The target is a DUF3343 domain-containing protein from Helicobacter.

Target sequence: MIKGYVLVFTTSSAFESEAILKDLGITIKLVPTPREFSSDCGISVYFEASKEEFDIIPNALNSAKIEYEIKKI

Starting nanobody, numbered sequentially along the chain: QVQLVESGGGSVQAGGSLRLSCAASGSTGSINLMGWFRQAPGKEREGVAALNTRSGETYYADSVKGRFTVSLDNAKNTVYLQMNSLKPEDTALYYCAASPVRTTDPSDPEFYNYWGQGTQVTVSA

The structures and binding effects described here all come from computation, and none has been observed in an experiment.

The first mutant, Y112S in the binder's CDR3 loop, is predicted to hold the target much more loosely than the baseline (the best design so far, here the starting nanobody). Y112 hydrogen-bonds through its backbone to the target's K51, whereas the mutant has no reliable modelled pose. Serine has the same backbone atoms, so that contact does not explain the loss. The aromatic ring may help support the shape of the loop.

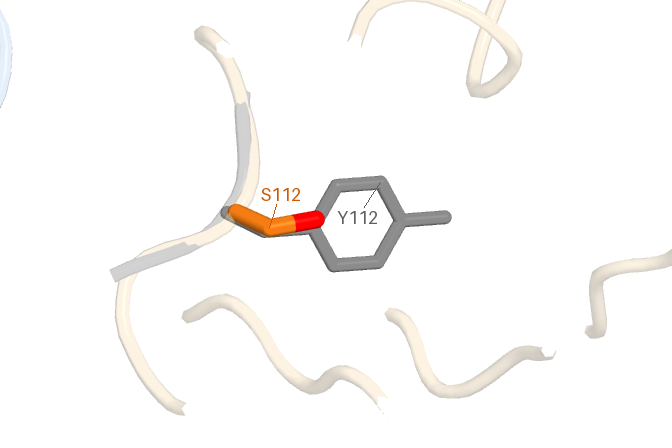
Y112S, with no target residue near enough to draw, in the close-up colours of gray for the old side chain, orange for the new and blue for any target residues. Only one of the repeated predictions is pictured each time, with dashes for its possible hydrogen bonds; the text goes by what most predictions agree on, which may be fewer bonds.

Relative to the baseline, T104K sharply lowers predicted affinity. The binder's T104, also in CDR3, hydrogen-bonds to K71 on a strand of the target. With lysine there, the binder cannot be placed with confidence. The substitution trades a small hydroxyl-bearing side chain for a long, positive one, which the target's own lysine would probably repel.

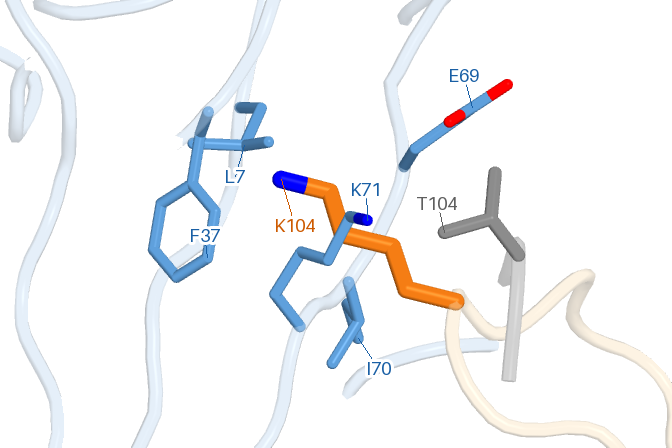
T104K laid onto the baseline pose, with target residues L7, F37, E69, I70 and K71.

When introduced into CDR3, P100E severely impairs modelled binding. The binder's P100 rests against P58 and N59 on a target helix, and its backbone hydrogen-bonds to the target's N62. The glutamate mutant finds no convincing pose. Proline offers a compact nonpolar surface and restricts the backbone, and a flexible, charged residue plausibly gives up both advantages.

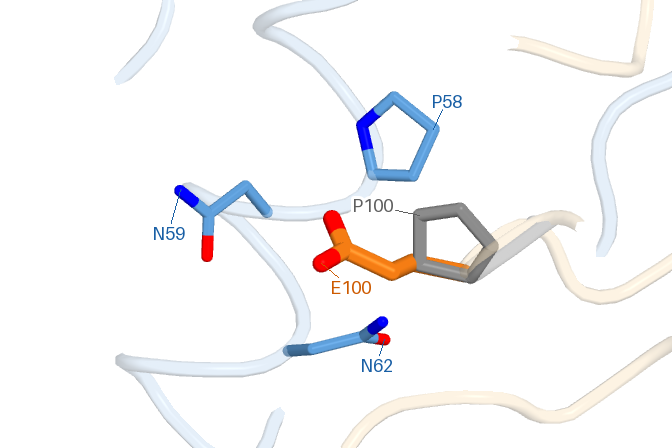
P100E beside the target's P58, N59 and N62.

F111W is expected to make the binder far less sticky toward the target. In the baseline, this CDR3 phenylalanine lies against the target's F54, I70 and K72, where a helix meets a strand. With tryptophan, the placement of the binder becomes uncertain. The side chain is still aromatic and largely nonpolar, so the likeliest problem is that the double ring is too big for the space.

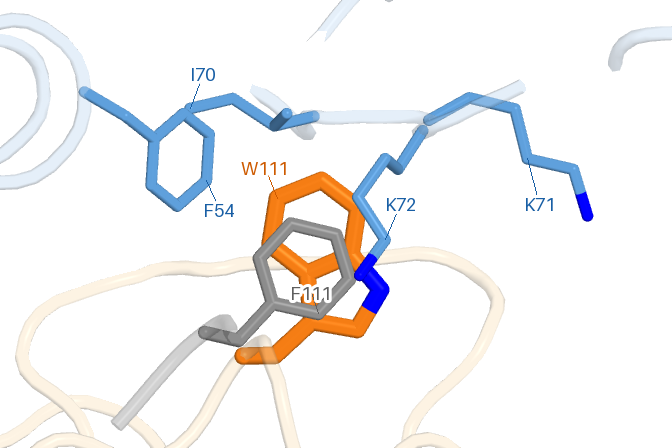
F111W among the target's F54, I70, K71 and K72.

T104L is computed to be strongly unfavorable for binding. Leucine cannot reproduce the threonine's hydrogen bond to the target's K71, and no dependable pose emerges. Since an uncharged replacement fares badly too, repulsion cannot be the whole story at binder position 104. Lysine and leucine are both larger than threonine and both lack its hydroxyl, and either difference could matter.

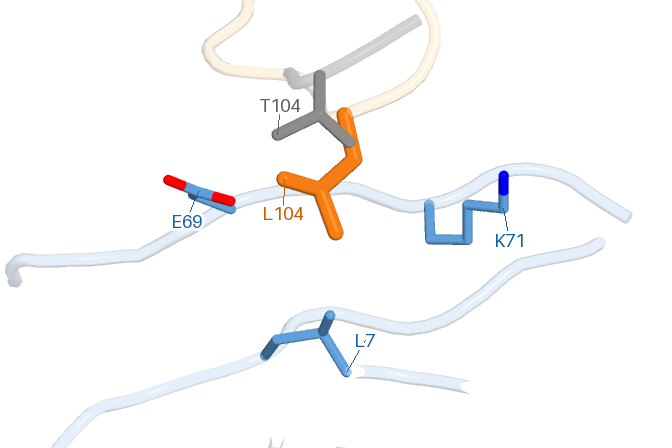
T104L with the target's L7, E69 and K71.

R102I leaves the binder's predicted grip much weaker than the baseline's. R102, in CDR3, forms a salt bridge with the target's E67, lies against its Y68 and pairs backbone to backbone with its I70. The isoleucine mutant has no well-defined pose. Isoleucine could in principle keep the backbone pairing, but it has neither the charge nor the reach to engage the acidic side chain.

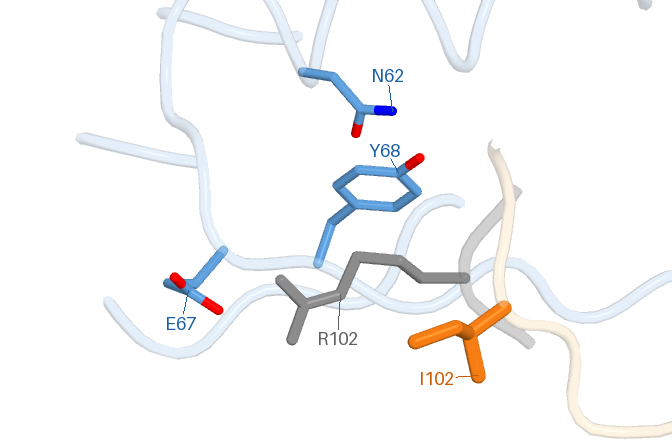
R102I laid onto the baseline pose, with target residues N62, E67 and Y68.

Against the same baseline, R102T greatly reduces computed affinity. Again the binder is not placed reliably, so none of the arginine's contacts can be assumed to survive. Threonine is polar, but it is short and neutral. Taken with isoleucine, this suggests that the target's E67 and Y68 are best served by a long, positively charged side chain.

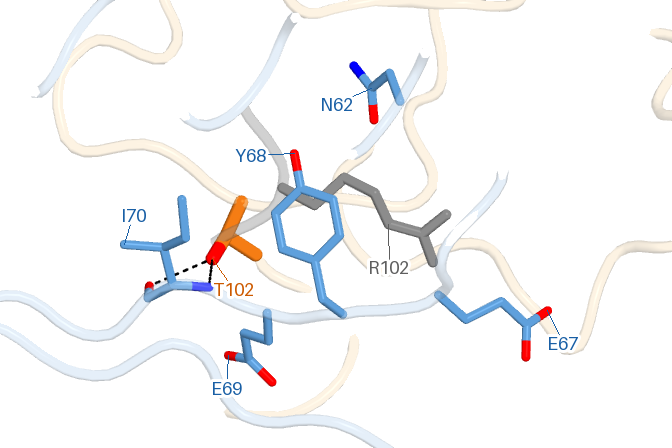
R102T with the target's N62, E67, Y68, E69 and I70.

Placed in CDR3, D108K impairs predicted binding. The binder's D108 sits against the target's K72 and forms a salt bridge with it, while the mutant yields no trustworthy pose. Reversing the charge removes that attraction and would bring like charges together, a reasonable explanation for the decline.

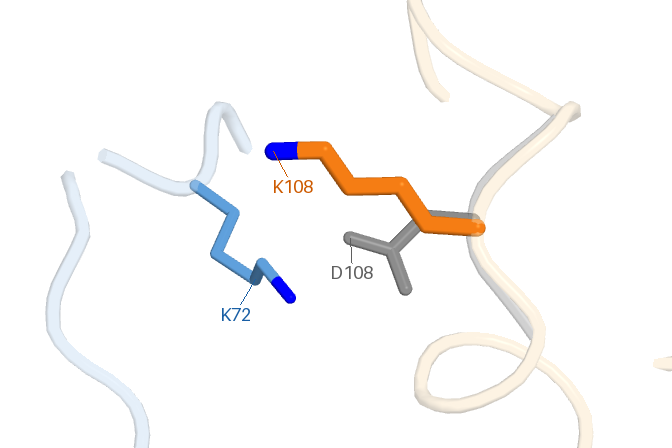
D108K laid onto the baseline pose, with the target's K72.

P106L renders the binder much stickier toward the target in the prediction. Neither proline nor leucine at this CDR3 position makes a lasting contact with the target, so direct contacts do not account for the gain. One possibility is that removing proline's backbone constraint lets the loop settle into a better shape for its neighbours. P106L is carried forward in the new baseline.

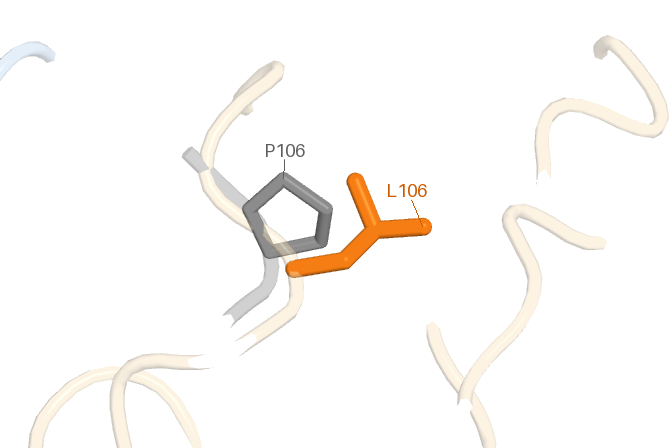
P106L, with no target residue near enough to draw.

T104W is predicted to be highly unfavorable for binding. In the updated baseline, the binder's T104 hydrogen-bonds to the target's E69 as well as K71, and also packs against E69. Tryptophan keeps the packing but loses the hydrogen bonds. This mutant shows more directly what the lysine and leucine mutants imply: covering this charged stretch of strand with a larger side chain appears to be a poor exchange for a well-placed hydroxyl.

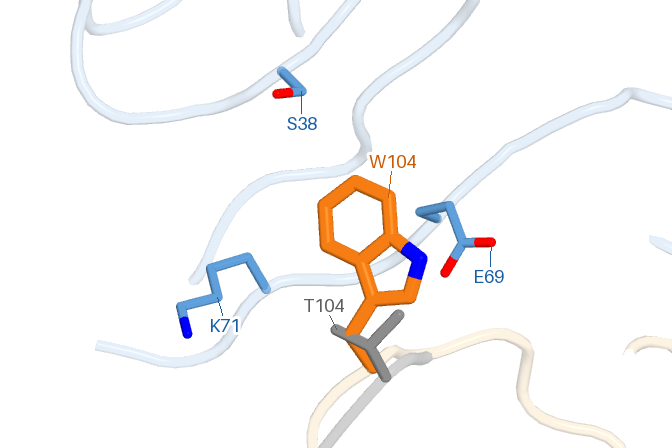
T104W with the target's S38, E69 and K71.

F111L tightens the binder's modelled hold on the target compared with the baseline. Leucine stays against the target's F54 and K72, although it gives up the phenylalanine's contact with I70. The gain therefore does not come from touching more of the target. Considered alongside tryptophan, it suggests that a moderately sized nonpolar side chain fits more comfortably here than an aromatic ring. The baseline now contains P106L and F111L.

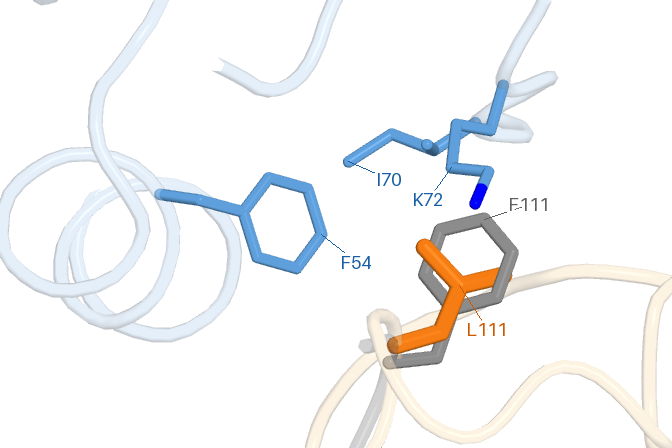
F111L among the target's F54, I70 and K72.

Starting from that baseline, D108M causes a large drop in predicted affinity. Methionine might lie along the target's K72, but it cannot replace the aspartate's salt bridge, and the binder's position is left in doubt. A neutral residue thus fares poorly here, as a positive one does, which points to the negative charge itself as the useful feature.

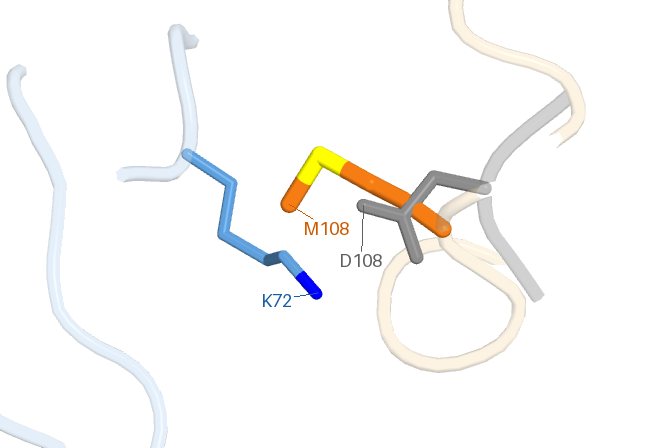
D108M laid onto the baseline pose, with the target's K72.

In this binder, T103Y is expected to damage binding badly. The CDR3 residue T103 hydrogen-bonds to the backbone of the target's I70, and the tyrosine mutant does not settle into a credible pose. Tyrosine also has a hydroxyl, but carries it at the far end of a rigid ring, probably much too far out to meet the same backbone group.

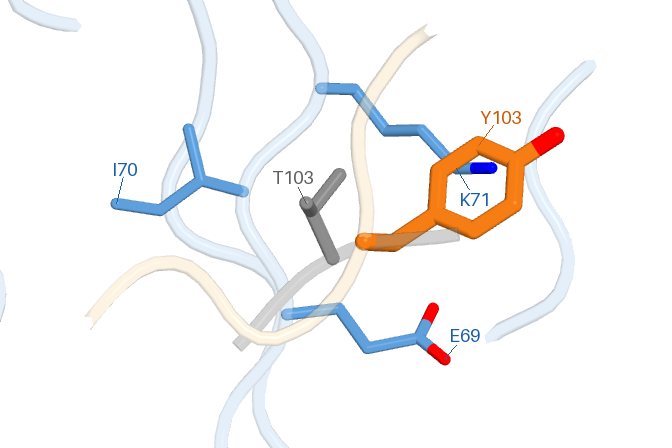
T103Y with the target's E69, I70 and K71.

T103V makes the binder far less sticky in the model, again with no reliable pose. Valine is almost the same size and shape as threonine, with a methyl in place of the hydroxyl, so crowding is an unlikely cause. The comparison implies that the hydrogen bond to the backbone of the target's I70 matters, and that it needs a hydroxyl close to the binder's main chain.

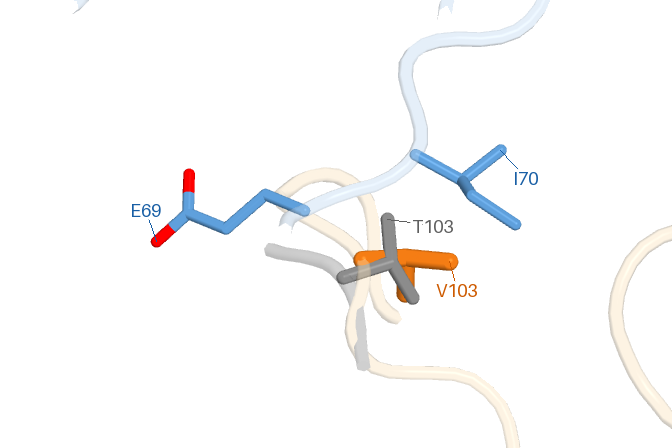
T103V with the target's E69 and I70.

E110I is very unfavorable for predicted binding. The binder's E110, in CDR3, forms a salt bridge with the target's K72, rests against its I2 and makes a backbone hydrogen bond to its K51. With isoleucine, no pose can be assigned confidently. A nonpolar side chain might suit I2, but it cannot pair with a lysine. As at position 108, the acid facing the target's K72 seems hard to spare.

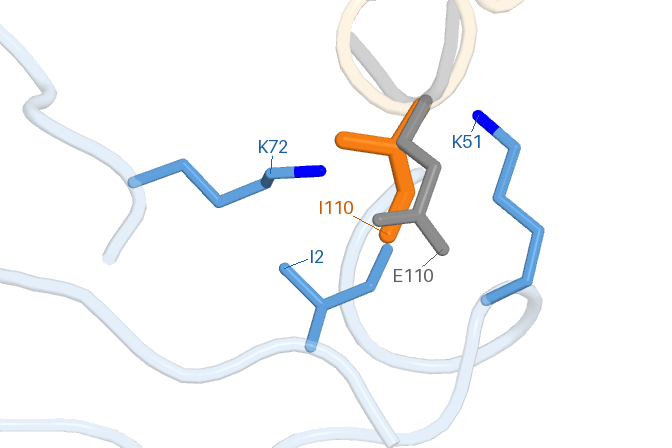
E110I laid onto the baseline pose, with target residues I2, K51 and K72.

P100K leaves the computed hold on the target far looser than the baseline's. Lysine retains the backbone hydrogen bond to the target's N62 but loses the proline's packing against P58 and N59. Elsewhere, the binder's V101 gains contact with the target's F54, and the binder's N113 gains a hydrogen bond to the target's D55 while ceasing to pack against it. These shifts evidently do not compensate. With either charge faring badly at position 100, proline's close fit or its rigidity is probably what counts.

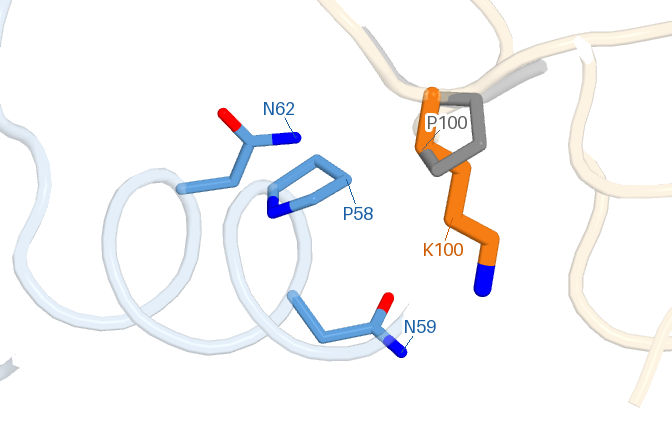
P100K beside the target's P58, N59 and N62.

Compared with the baseline, L111G steeply lowers modelled affinity. Glycine has no side chain to take over the leucine's contacts with the target's F54 and K72, and the binder loses its well-defined pose. It also makes the loop more flexible. Smaller is therefore not always better at binder position 111: the site appears to need filling, with leucine the best size of those tried.

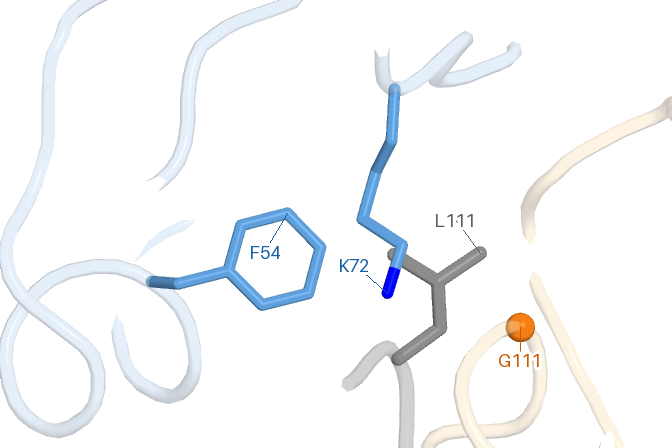
L111G with the target's F54 and K72.

Introducing N113T into CDR3 improves predicted binding. In the baseline, the binder's N113 packs against D55 on the target helix and hydrogen-bonds to that residue's backbone. Threonine keeps the packing and hydrogen-bonds to the D55 side chain instead. A hydroxyl is a good donor for a carboxylate, and the shorter, less flexible side chain may make the pairing easier to hold. N113T joins P106L and F111L in the baseline.

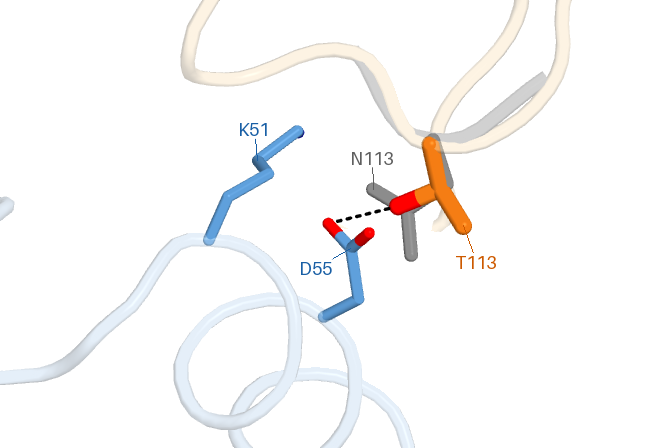
N113T with the target's K51 and D55.

Repeated on this baseline, R102I is computed to be deeply unfavorable for binding. Here the binder's R102 has its salt bridge to the target's E67, its packing on Y68 and its backbone pairing with I70, along with a backbone hydrogen bond to Y68. Isoleucine once more leaves the pose uncertain. The gains elsewhere in the loop do not seem to have made the arginine's charge and reach dispensable.

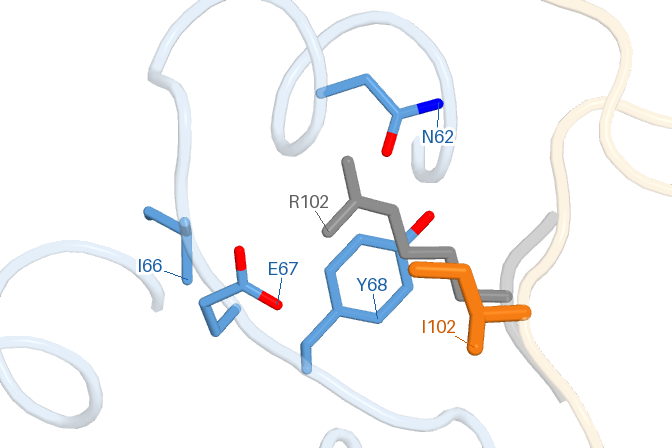
R102I laid onto the baseline pose, with target residues N62, I66, E67 and Y68.

The best design overall combines P106L, F111L and N113T. It is predicted to bind much better than the starting nanobody, and its interface is modelled with confidence.

Final sequence: QVQLVESGGGSVQAGGSLRLSCAASGSTGSINLMGWFRQAPGKEREGVAALNTRSGETYYADSVKGRFTVSLDNAKNTVYLQMNSLKPEDTALYYCAASPVRTTDLSDPELYTYWGQGTQVTVSA

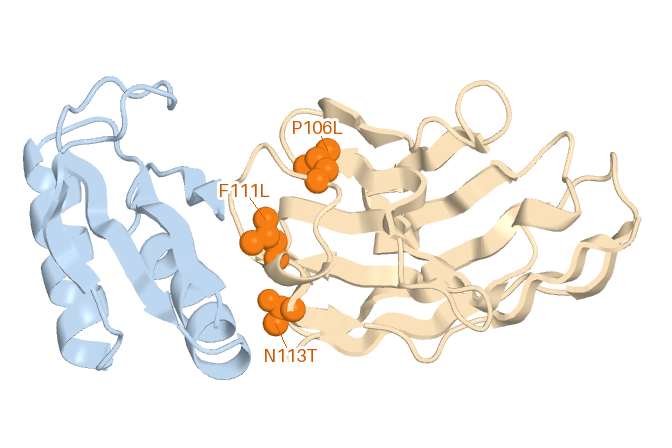
The whole final complex, with the target in pale blue, the binder in pale orange and the side chains that differ from the start as orange spheres.

The predictions favor a binder whose CDR3 spans the target's helical face from K51 to N62 and the neighbouring loop and strand from E67 to K72. Along that loop and strand, they call for closely matched polar chemistry. The binder's R102 supplies a long, positive side chain for the target's E67 and Y68. Small hydroxyl-bearing residues suit binder positions 103 and 104, where threonines meet the target's I70 backbone and its E69 and K71. Acids at binder positions 108 and 110 pair with the target's K72.

Toward the helix, the predictions favor compact side chains on the binder: proline at 100 against the target's P58 and N59, leucine at 111 against its F54 and K72, and threonine at 113 for its D55. The binder's V101 touches the target's P58 and I70, though no alternative was tested. Tyrosine is preferred to serine at binder position 112 and leucine to proline at 106, for reasons the contacts do not reveal.

The changes to avoid in the binder, according to these predictions, are removing the charges at 102, 108 or 110, replacing the threonines at 103 or 104 with nonpolar or larger residues, putting a charge at 100, and either overfilling or emptying position 111.